Target, a DUF2960 family protein from Gammaproteobacteria: MARIVRYTYKSETKEIPFSFREFHGPFEAAAAAEGIDISDFDTMLKQVEMASNNPGAVKDFRHSYFTKLGFSKVRFVKED

Starting nanobody, numbered sequentially along its chain: EVQLVESGGGLVQPGRSLTLSCAASGFTISDNYVGWYRQAPGKQRELVAAIIDDVIVDADSVKGRFTISRDNAKNSIYLQMNSLRPEDTALYYCAAFNDERNKLYWGQGTQVTVSS

Folding the sequences together gives this model.
């Protein structure tokens, strides 16, 4: 069963299907849905994760990055 | 045009200290990801230290010995390297992420050699 990601981008709220085969998480899926290239950011973040096991810093940095791009309220939602 | 220029590398004896500098032009480093990476011969490039949204992240191999800092007035990034070891021998690169351009920039690197 496919998961659903709900997000708000610049005042528009959308829902999209999600798969862990395609994306690491809901932020990456939301960016792809809006046609935003995050490859440099993703490369950088992976290098930070590889060198330092500090998941709190990674989470905060990811949140700040996507907020600056215009995303908010990015989450998985339950199917009904 | 964005440039990152490293300096301060050289040949030093084990146990000594060295300070690397990285001068940025074409963008402001105050709000961006900044980091130092290194690549030793025959090895992959690895993160040494980074500042991400004012949080410092260090590689385990350099914890307690290397300190990253930035000087926003000089638009520069520094790496203080203490208690240097032969295994720290590598080409050291600075890197910075620019939010406005959504792009990661790299310097050309400065060589650090730790040898008797």
């Amino acid at each position: 069963m496919a998961r659903i990601v709900r997000y708000t981008y610049k005042s528009e709220t959308k829902e999209i299907p999600f798969s862990f085969r395609e994306f690491h998480g809901p932020f990456e899926a939301a960016a792809a849905a809006e046609g935003i290239d995050i490859s440099d950011f993703d490369t950088m973040l992976k290098q930070v994760e590889m060198a330092s096991n500090n998941p709190g810093a990674v989470k905060d940095f990811r949140h700040s990055y996507f907020t600056k791009l215009g995303f908010s309220k990015v989450r998985f939602v339950k199917e009904d | 045009e964005v440039q990152l220029v490293e300096s301060g590398g050289g040949l030093v004896q084990p146990g000594r200290s060295l300070t690397l500098s990285c001068a940025a032009s074409g963008f402001t480093i105050s709000d961006n990801y900044v980091g130092w990476y290194r690549q030793a011969p025959g090895k992959q490039r690895e993160l040494v230290a980074a500042i991400i949204d004012d949080v410092i992240v260090d590689a385990d191999s350099v914890k307690g010995r290397f300190t990253i800092s930035r000087d926003n007035a000089k638009n520069s990034i520094y790496l203080q390297m203490n208690s240097l070891r032969p295994e720290d021998t590598a080409l050291y690169y600075c890197a910075a992420f620019n939010d406005e351009r959504n792009k990661l920039y790299w310097g050309q690197g400065t060589q650090v050699t730790v040898s008797s």

All structures and binding outcomes here were computed from modelled interfaces, not measured.

The first step put tyrosine in place of Asn102 in the binder's CDR3, and the result was a large predicted loss. The asparagine had hydrogen-bonded to the backbone of target Asp37 and to target Tyr65, against which it also rested. With tyrosine, the complex could not be modelled reliably, so it is only an inference that the ring was too bulky for a site that suited a small amide.

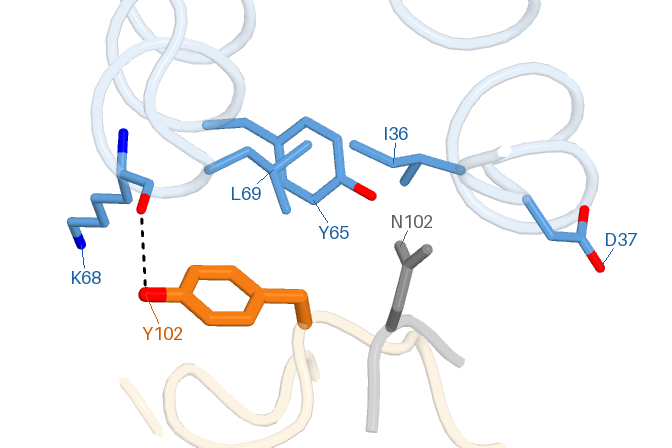
Tyrosine (orange) in place of binder Asn102 (gray), with target Asp37, Tyr65 and Leu69 in blue. Throughout, dashed lines are the polar contacts of just the one model drawn; the text follows the consensus of the predictions, so the two can differ.

Serine in place of Tyr33 in CDR1, with threonine in place of Ile52 and glutamate in place of Asp53 in CDR2, ranked far worse than the starting design. Binder Tyr33 and Ile52 had together covered target Met44, Val48 and Phe61, while Asp53 only grazed the target. Smaller, polar side chains would plausibly cover that hydrophobic patch poorly, but no dependable structure emerged to show it.

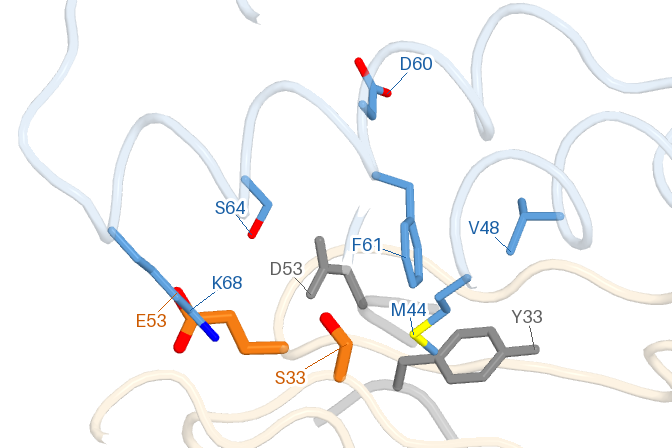
Serine in place of Tyr33 and glutamate in place of Asp53, near target Met44, Phe61 and Lys68.

Next came histidine in place of Ile52, tyrosine in place of Asp58 and tyrosine in place of Leu104, which together were predicted to impair binding severely. In CDR3, Leu104 had lain against target Asp40 and Met44, whereas Asp58 in CDR2 only brushed target Ala51. Replacing the aliphatic side chains at 52 and 104 with rings may have spoiled the fit, though the binder's placement was too uncertain to tell.

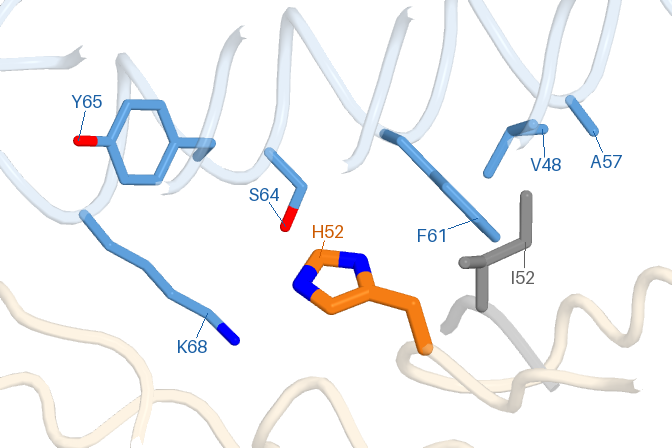
Histidine in place of Ile52, with target Val48, Phe61 and Tyr65.

Phenylalanine in place of Tyr33, leucine in place of Ile52 and tyrosine in place of Asp58 left the ranking about the same. Binder Phe33 still met target Met44, Val48 and Phe61, Leu52 still met Val48 and Phe61, and Tyr58 stayed marginal. The patch appeared to tolerate swaps that preserved size and hydrophobic character. The starting sequence remained the best design so far.

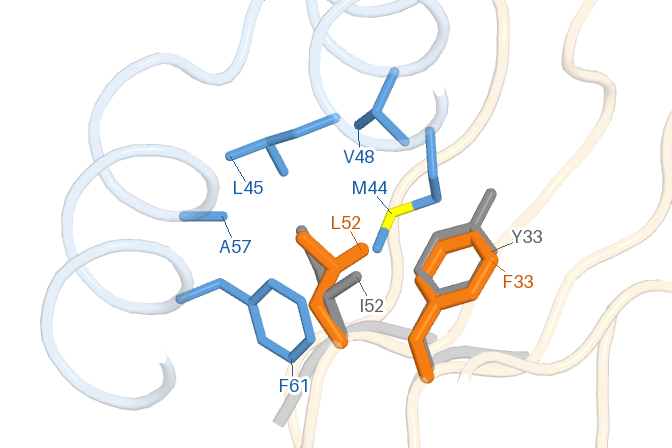
Phenylalanine in place of Tyr33 and leucine in place of Ile52, beside target Met44, Val48 and Phe61.

With phenylalanine in place of Asn102, the design ranked far worse. No trustworthy binding arrangement was found, just as with tyrosine. A phenyl ring cannot reproduce the amide's hydrogen bonds to target Asp37 and Tyr65, and since tyrosine's hydroxyl had been no remedy, aromatic bulk looked like the shared problem.

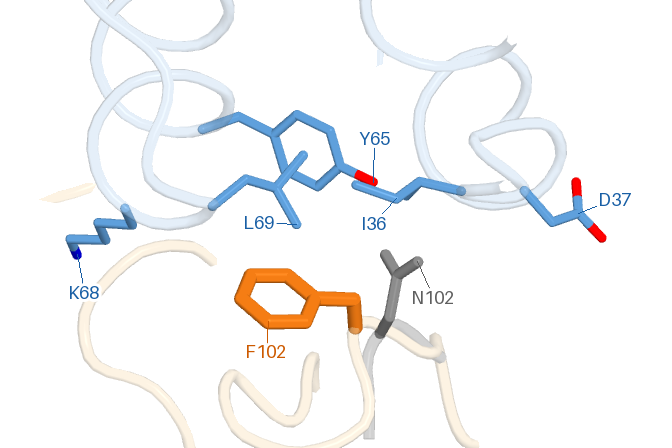
Phenylalanine in place of Asn102, near target Ile36, Asp37 and Tyr65.

Combining glutamine in place of Asp58, tyrosine in place of Asn102 and lysine in place of Leu104 gave a large predicted loss. The complex again could not be placed with confidence. Tyrosine at 102 had done that alone, so this step said little about the glutamine, or about whether lysine could pair with target Asp40.

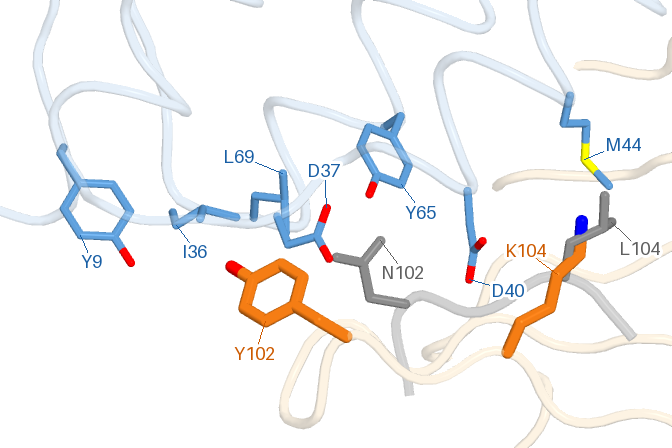
Tyrosine in place of Asn102 and lysine in place of Leu104, with target Asp37, Asp40, Met44 and Tyr65.

Methionine in place of Leu104 brought a predicted gain. Like leucine, it hydrogen-bonded through its backbone to target Asp40 and sat against Asp40 and Met44. Elsewhere, binder Ile52 reached target Val58, and binder Val57 reached target Val48. The flexible, unbranched side chain may have let the binder settle more comfortably, although its own unchanged partners did not explain the gain. Met104 was carried forward.

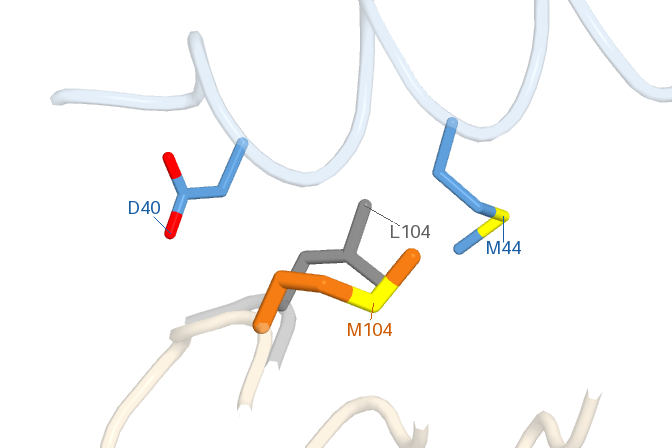
Methionine in place of Leu104, beside target Asp40 and Met44.

On that background, tyrosine in place of Asp58, leucine in place of Phe97 and valine in place of Asp99 ranked worse. In CDR3, Leu97 kept target Phe41 and Tyr65 but lost the ring's contacts with Asp40 and Met44. Val99 gave up a salt bridge to target Lys68 and lay against Lys68 and Leu69, while Tyr58 remained peripheral. Binder Tyr33 also left target Met44 and Val48 for Ser64 and Tyr65, so poorer coverage around Met44 may have been the cost.

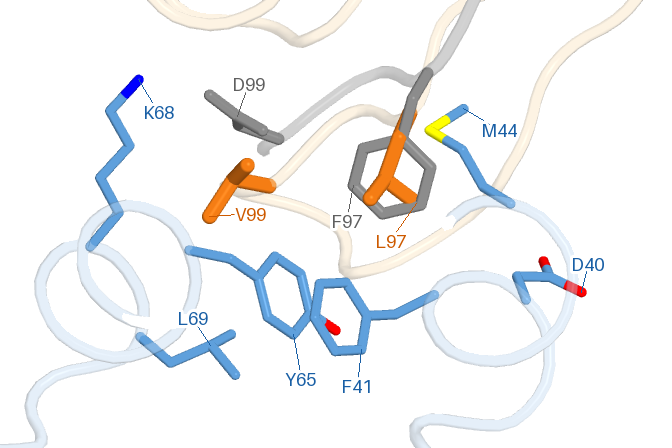
Leucine in place of Phe97 and valine in place of Asp99, with target Phe41, Met44, Tyr65 and Lys68.

The following step made leucine in place of Ile52 the companion to leucine in place of Phe97 and valine in place of Asp99, and it was predicted to improve binding. This time Leu97 retained target Asp40, Phe41, Met44 and Tyr65, and Val99 rested on target Tyr65, Lys68 and Leu69. Binder position 52 kept target Phe61 but exchanged Val48, Ala57 and Val58 for Ser64, Tyr65 and Lys68.

Binder Asp53 also took over the salt bridge to target Lys68. That suggests a nonpolar residue at 99 paid off when the lysine had another acidic partner, though no edit was isolated here. All three joined Met104 in the best design so far.

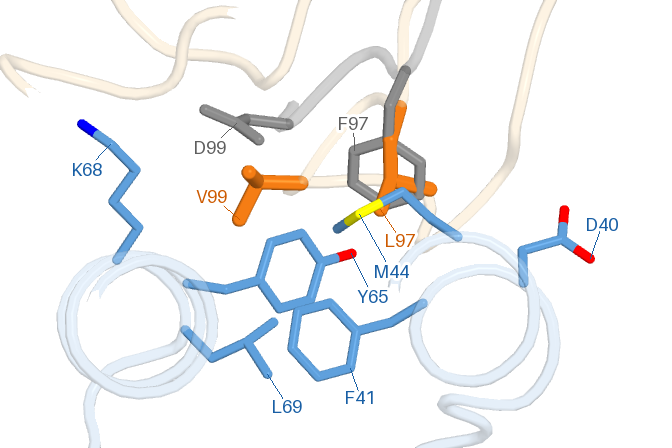
Leucine in place of Phe97 and valine in place of Asp99, with target Asp40, Met44, Lys68 and Leu69.

Glutamate in place of Asn98, in CDR3, produced a predicted loss. The asparagine had only skimmed target Tyr65, and glutamate found no lasting partner. Although some contacts appeared elsewhere, binder Leu97 and Met104 both came away from target Met44. The effect was probably indirect, through the way the loop sat.

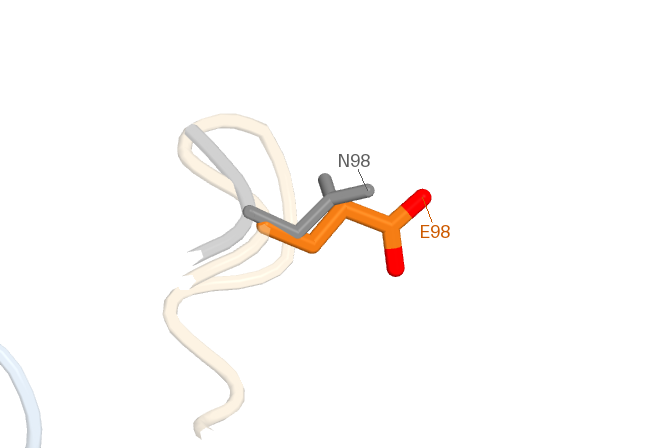
Glutamate in place of Asn98, with no target residue near enough to draw.

Aspartate in place of Glu100 made essentially no difference to the ranking. Neither side chain at this CDR3 position engaged the target consistently, so shortening it while keeping the charge had little to disturb. The edit was not adopted at this step.

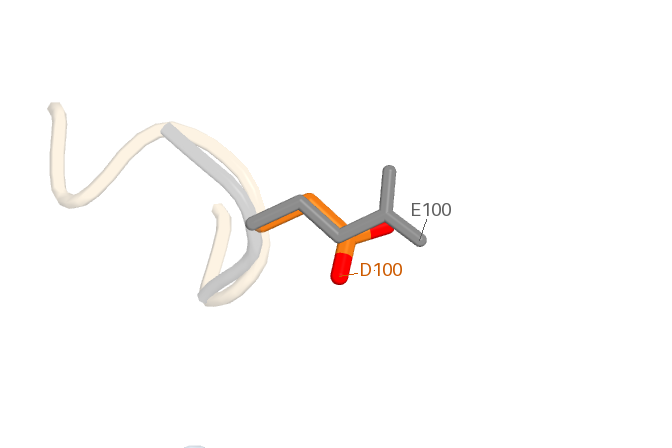
Aspartate in place of Glu100, with no target residue in drawing range.

Tyrosine in place of Asp58, leucine in place of Asn98 and aspartate in place of Glu100 ranked better together, and all were kept. Binder position 58 went from brushing target Ser52 to hydrogen-bonding with it through its own backbone, and neighbouring Val57 gained target Ala57. Leu98 hardly touched target Tyr65, and Asp100 remained out of contact. Since Asp100 alone had been neutral, the other edits were likelier contributors, perhaps by adjusting loop shape, as neither side chain gained a firm contact.

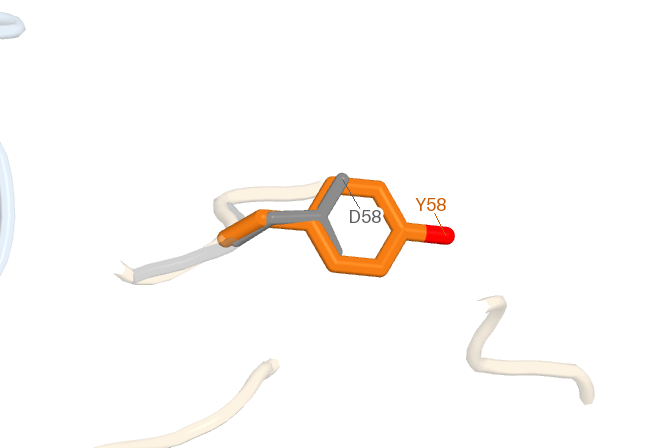
Tyrosine in place of Asp58, with no target residue close enough to be shown.

Within CDR3, isoleucine in place of Val99, threonine in place of Asn102 and glutamine in place of Met104 were predicted to impair binding greatly. Ile99 kept valine's partners, but Thr102 hydrogen-bonded to the backbone of target Asp37 instead of to Tyr65. The polar Gln104 lost target Met44, binder Leu97 lost target Asp40 and Met44, and binder Tyr58 lost its bond to target Ser52. Uncovering Met44 and releasing Tyr65 were both plausible causes.

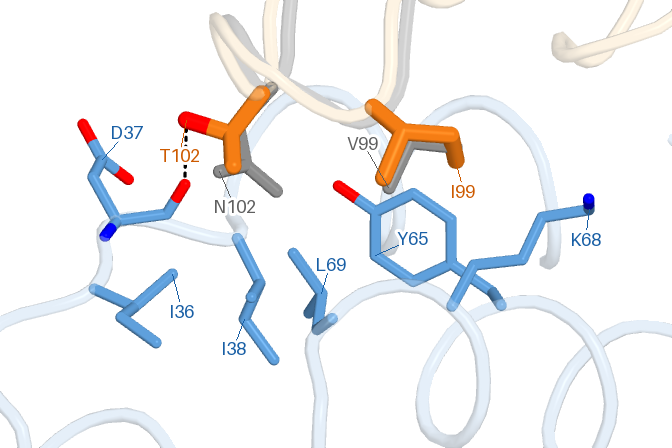
Threonine in place of Asn102 and isoleucine in place of Val99, near target Asp37, Tyr65 and Leu69.

A step with serine in place of Asp53, phenylalanine in place of Val57 and arginine in place of Met104 ranked worse. Serine could not maintain the salt bridge to target Lys68, and arginine gained a hydrogen bond to target Gln47 but left Met44. In CDR2, Phe57 spread onto target Ala51 and Ser52, while binder Leu47 and Tyr58 lost their respective contacts with those residues. The additions apparently did not make up for what was given away.

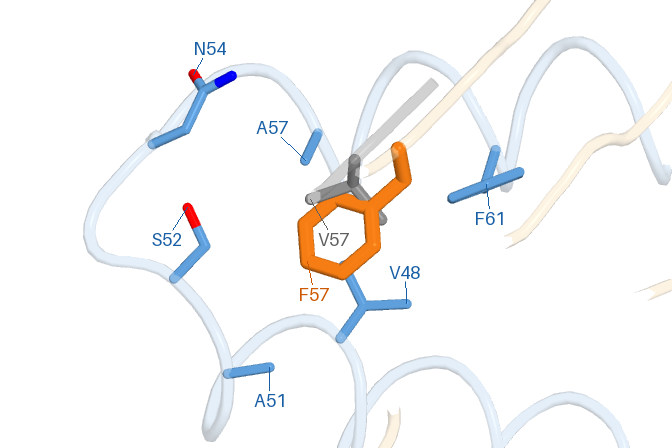
Phenylalanine in place of Val57, among target Val48, Ala51, Ser52 and Phe61.

Putting methionine in place of Ile51, isoleucine in place of Leu52 and histidine in place of Asp53, all in CDR2, led to a large predicted loss. Binder position 51 stayed at the fringe of target Phe61. Ile52, which branches nearer the backbone than leucine, held target Phe61 and Ser64 but no longer reached Tyr65 or Lys68, and His53 formed no salt bridge. Losing both packing and charge pairing at Lys68 was a likely explanation.

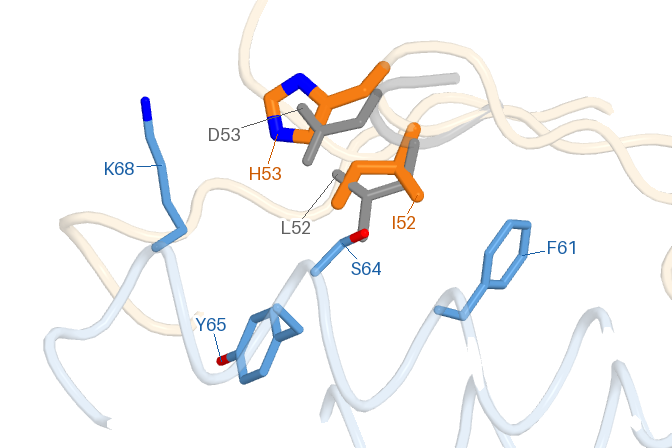
Isoleucine in place of Leu52 and histidine in place of Asp53, with target Phe61, Ser64, Tyr65 and Lys68.

Tryptophan in place of Tyr33 ranked about level with the best design so far and was not retained. The larger ring covered the same target residues, Met44 and Phe61. Binder Ala50 picked up target Phe61, while binder Leu47 lost target Ala51 and binder Leu97 lost target Met44. There seemed to be room for a bigger aromatic, but no net reward.

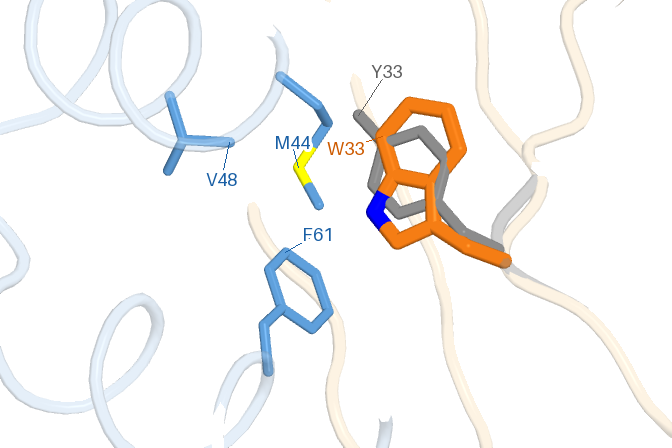
Tryptophan in place of Tyr33, beside target Met44, Val48 and Phe61.

Proline in place of Asn102 was predicted to impair binding. It removed the asparagine's hydrogen bond to target Tyr65 and made only glancing contacts nearby. A new bond from the backbone of binder Leu98 to Tyr65 evidently did not compensate. Proline has no hydrogen-bond donor and restricts the backbone, and either property could have mattered.

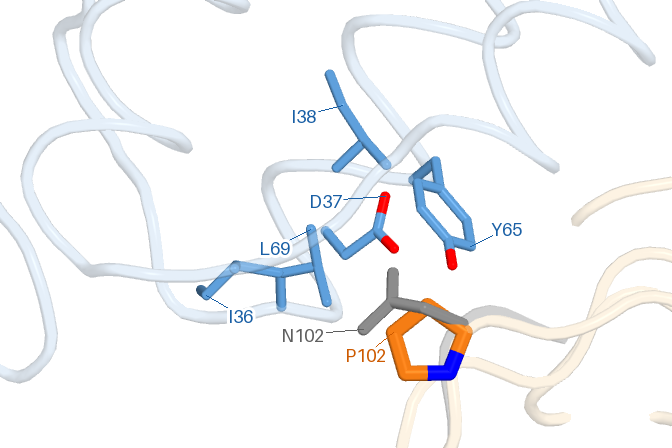
Proline in place of Asn102, near target Ile36, Asp37, Tyr65 and Leu69.

Phenylalanine in place of Leu97, a return to the starting residue, ranked worse. The ring kept target Asp40, Phe41 and Tyr65 but missed Met44. Despite new hydrogen bonds elsewhere, binder Tyr37 lost its bond to target Gln47, and binder Leu52 came off target Tyr65 and Lys68. This single edit showed that leucine was favored in this background, possibly because its smaller size let the surrounding contacts form together.

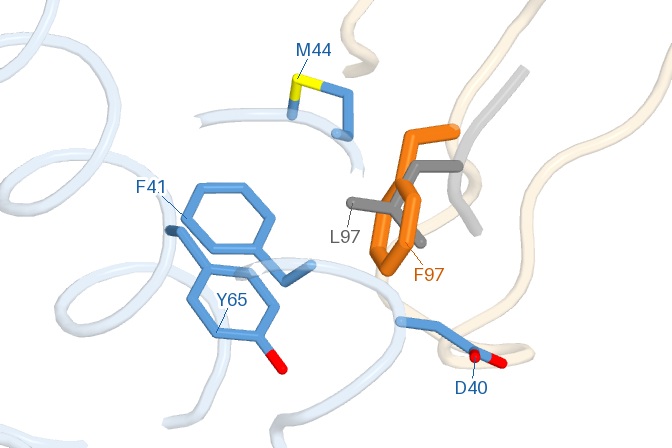
Phenylalanine in place of Leu97, with target Asp40, Phe41, Met44 and Tyr65.

The best design overall came from the twelfth step and ranked far better than the start, with a confidently modelled interface. It carried the new residues Leu52, Tyr58, Leu97, Leu98, Val99, Asp100 and Met104.

Its sequence: EVQLVESGGGLVQPGRSLTLSCAASGFTISDNYVGWYRQAPGKQRELVAAILDDVIVYADSVKGRFTISRDNAKNSIYLQMNSLRPEDTALYYCAALLVDRNKMYWGQGTQVTVSS

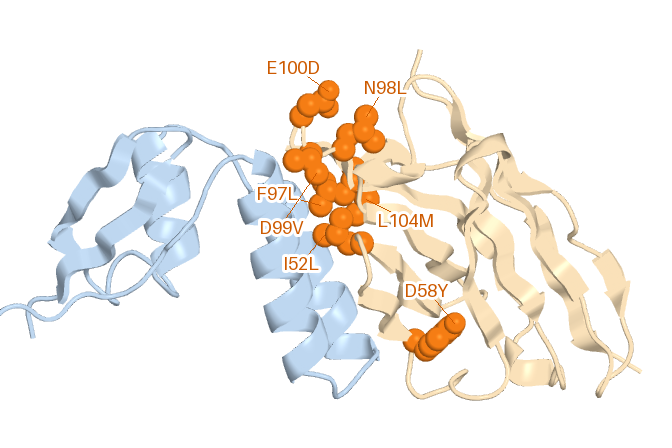
The whole final complex, with the target pale blue, the binder pale orange and side chains that differ from the start as orange spheres.

For this target, the predictions favored hydrophobic coverage of the helical surface around Met44, Val48, Phe61 and Tyr65. On the binder, that meant an aromatic at 33, where tyrosine, phenylalanine and tryptophan all appeared acceptable, with leucine at 97 and methionine at 104 against target Met44. Binder Leu52 and Val99, introduced together with Leu97, covered target Tyr65 and Lys68. Framework residues Tyr37 and Leu47, along with Val55 and Val57 in CDR2, extended the contact over target Gln47, Val48, Ala51 and Ala57.

The favored polar features were an acid at binder position 53 to pair with target Lys68, asparagine at 102 to bond with target Tyr65, and backbone hydrogen bonds from 58 and 104 to target Ser52 and Asp40. The predictions disfavored aromatics or proline at 102, glutamate at 98, and phenylalanine at 97 in the final background. On the weaker evidence of combined edits, they also argued against polar replacements at 33, 52 and 104, and against leaving target Lys68 without an acidic partner.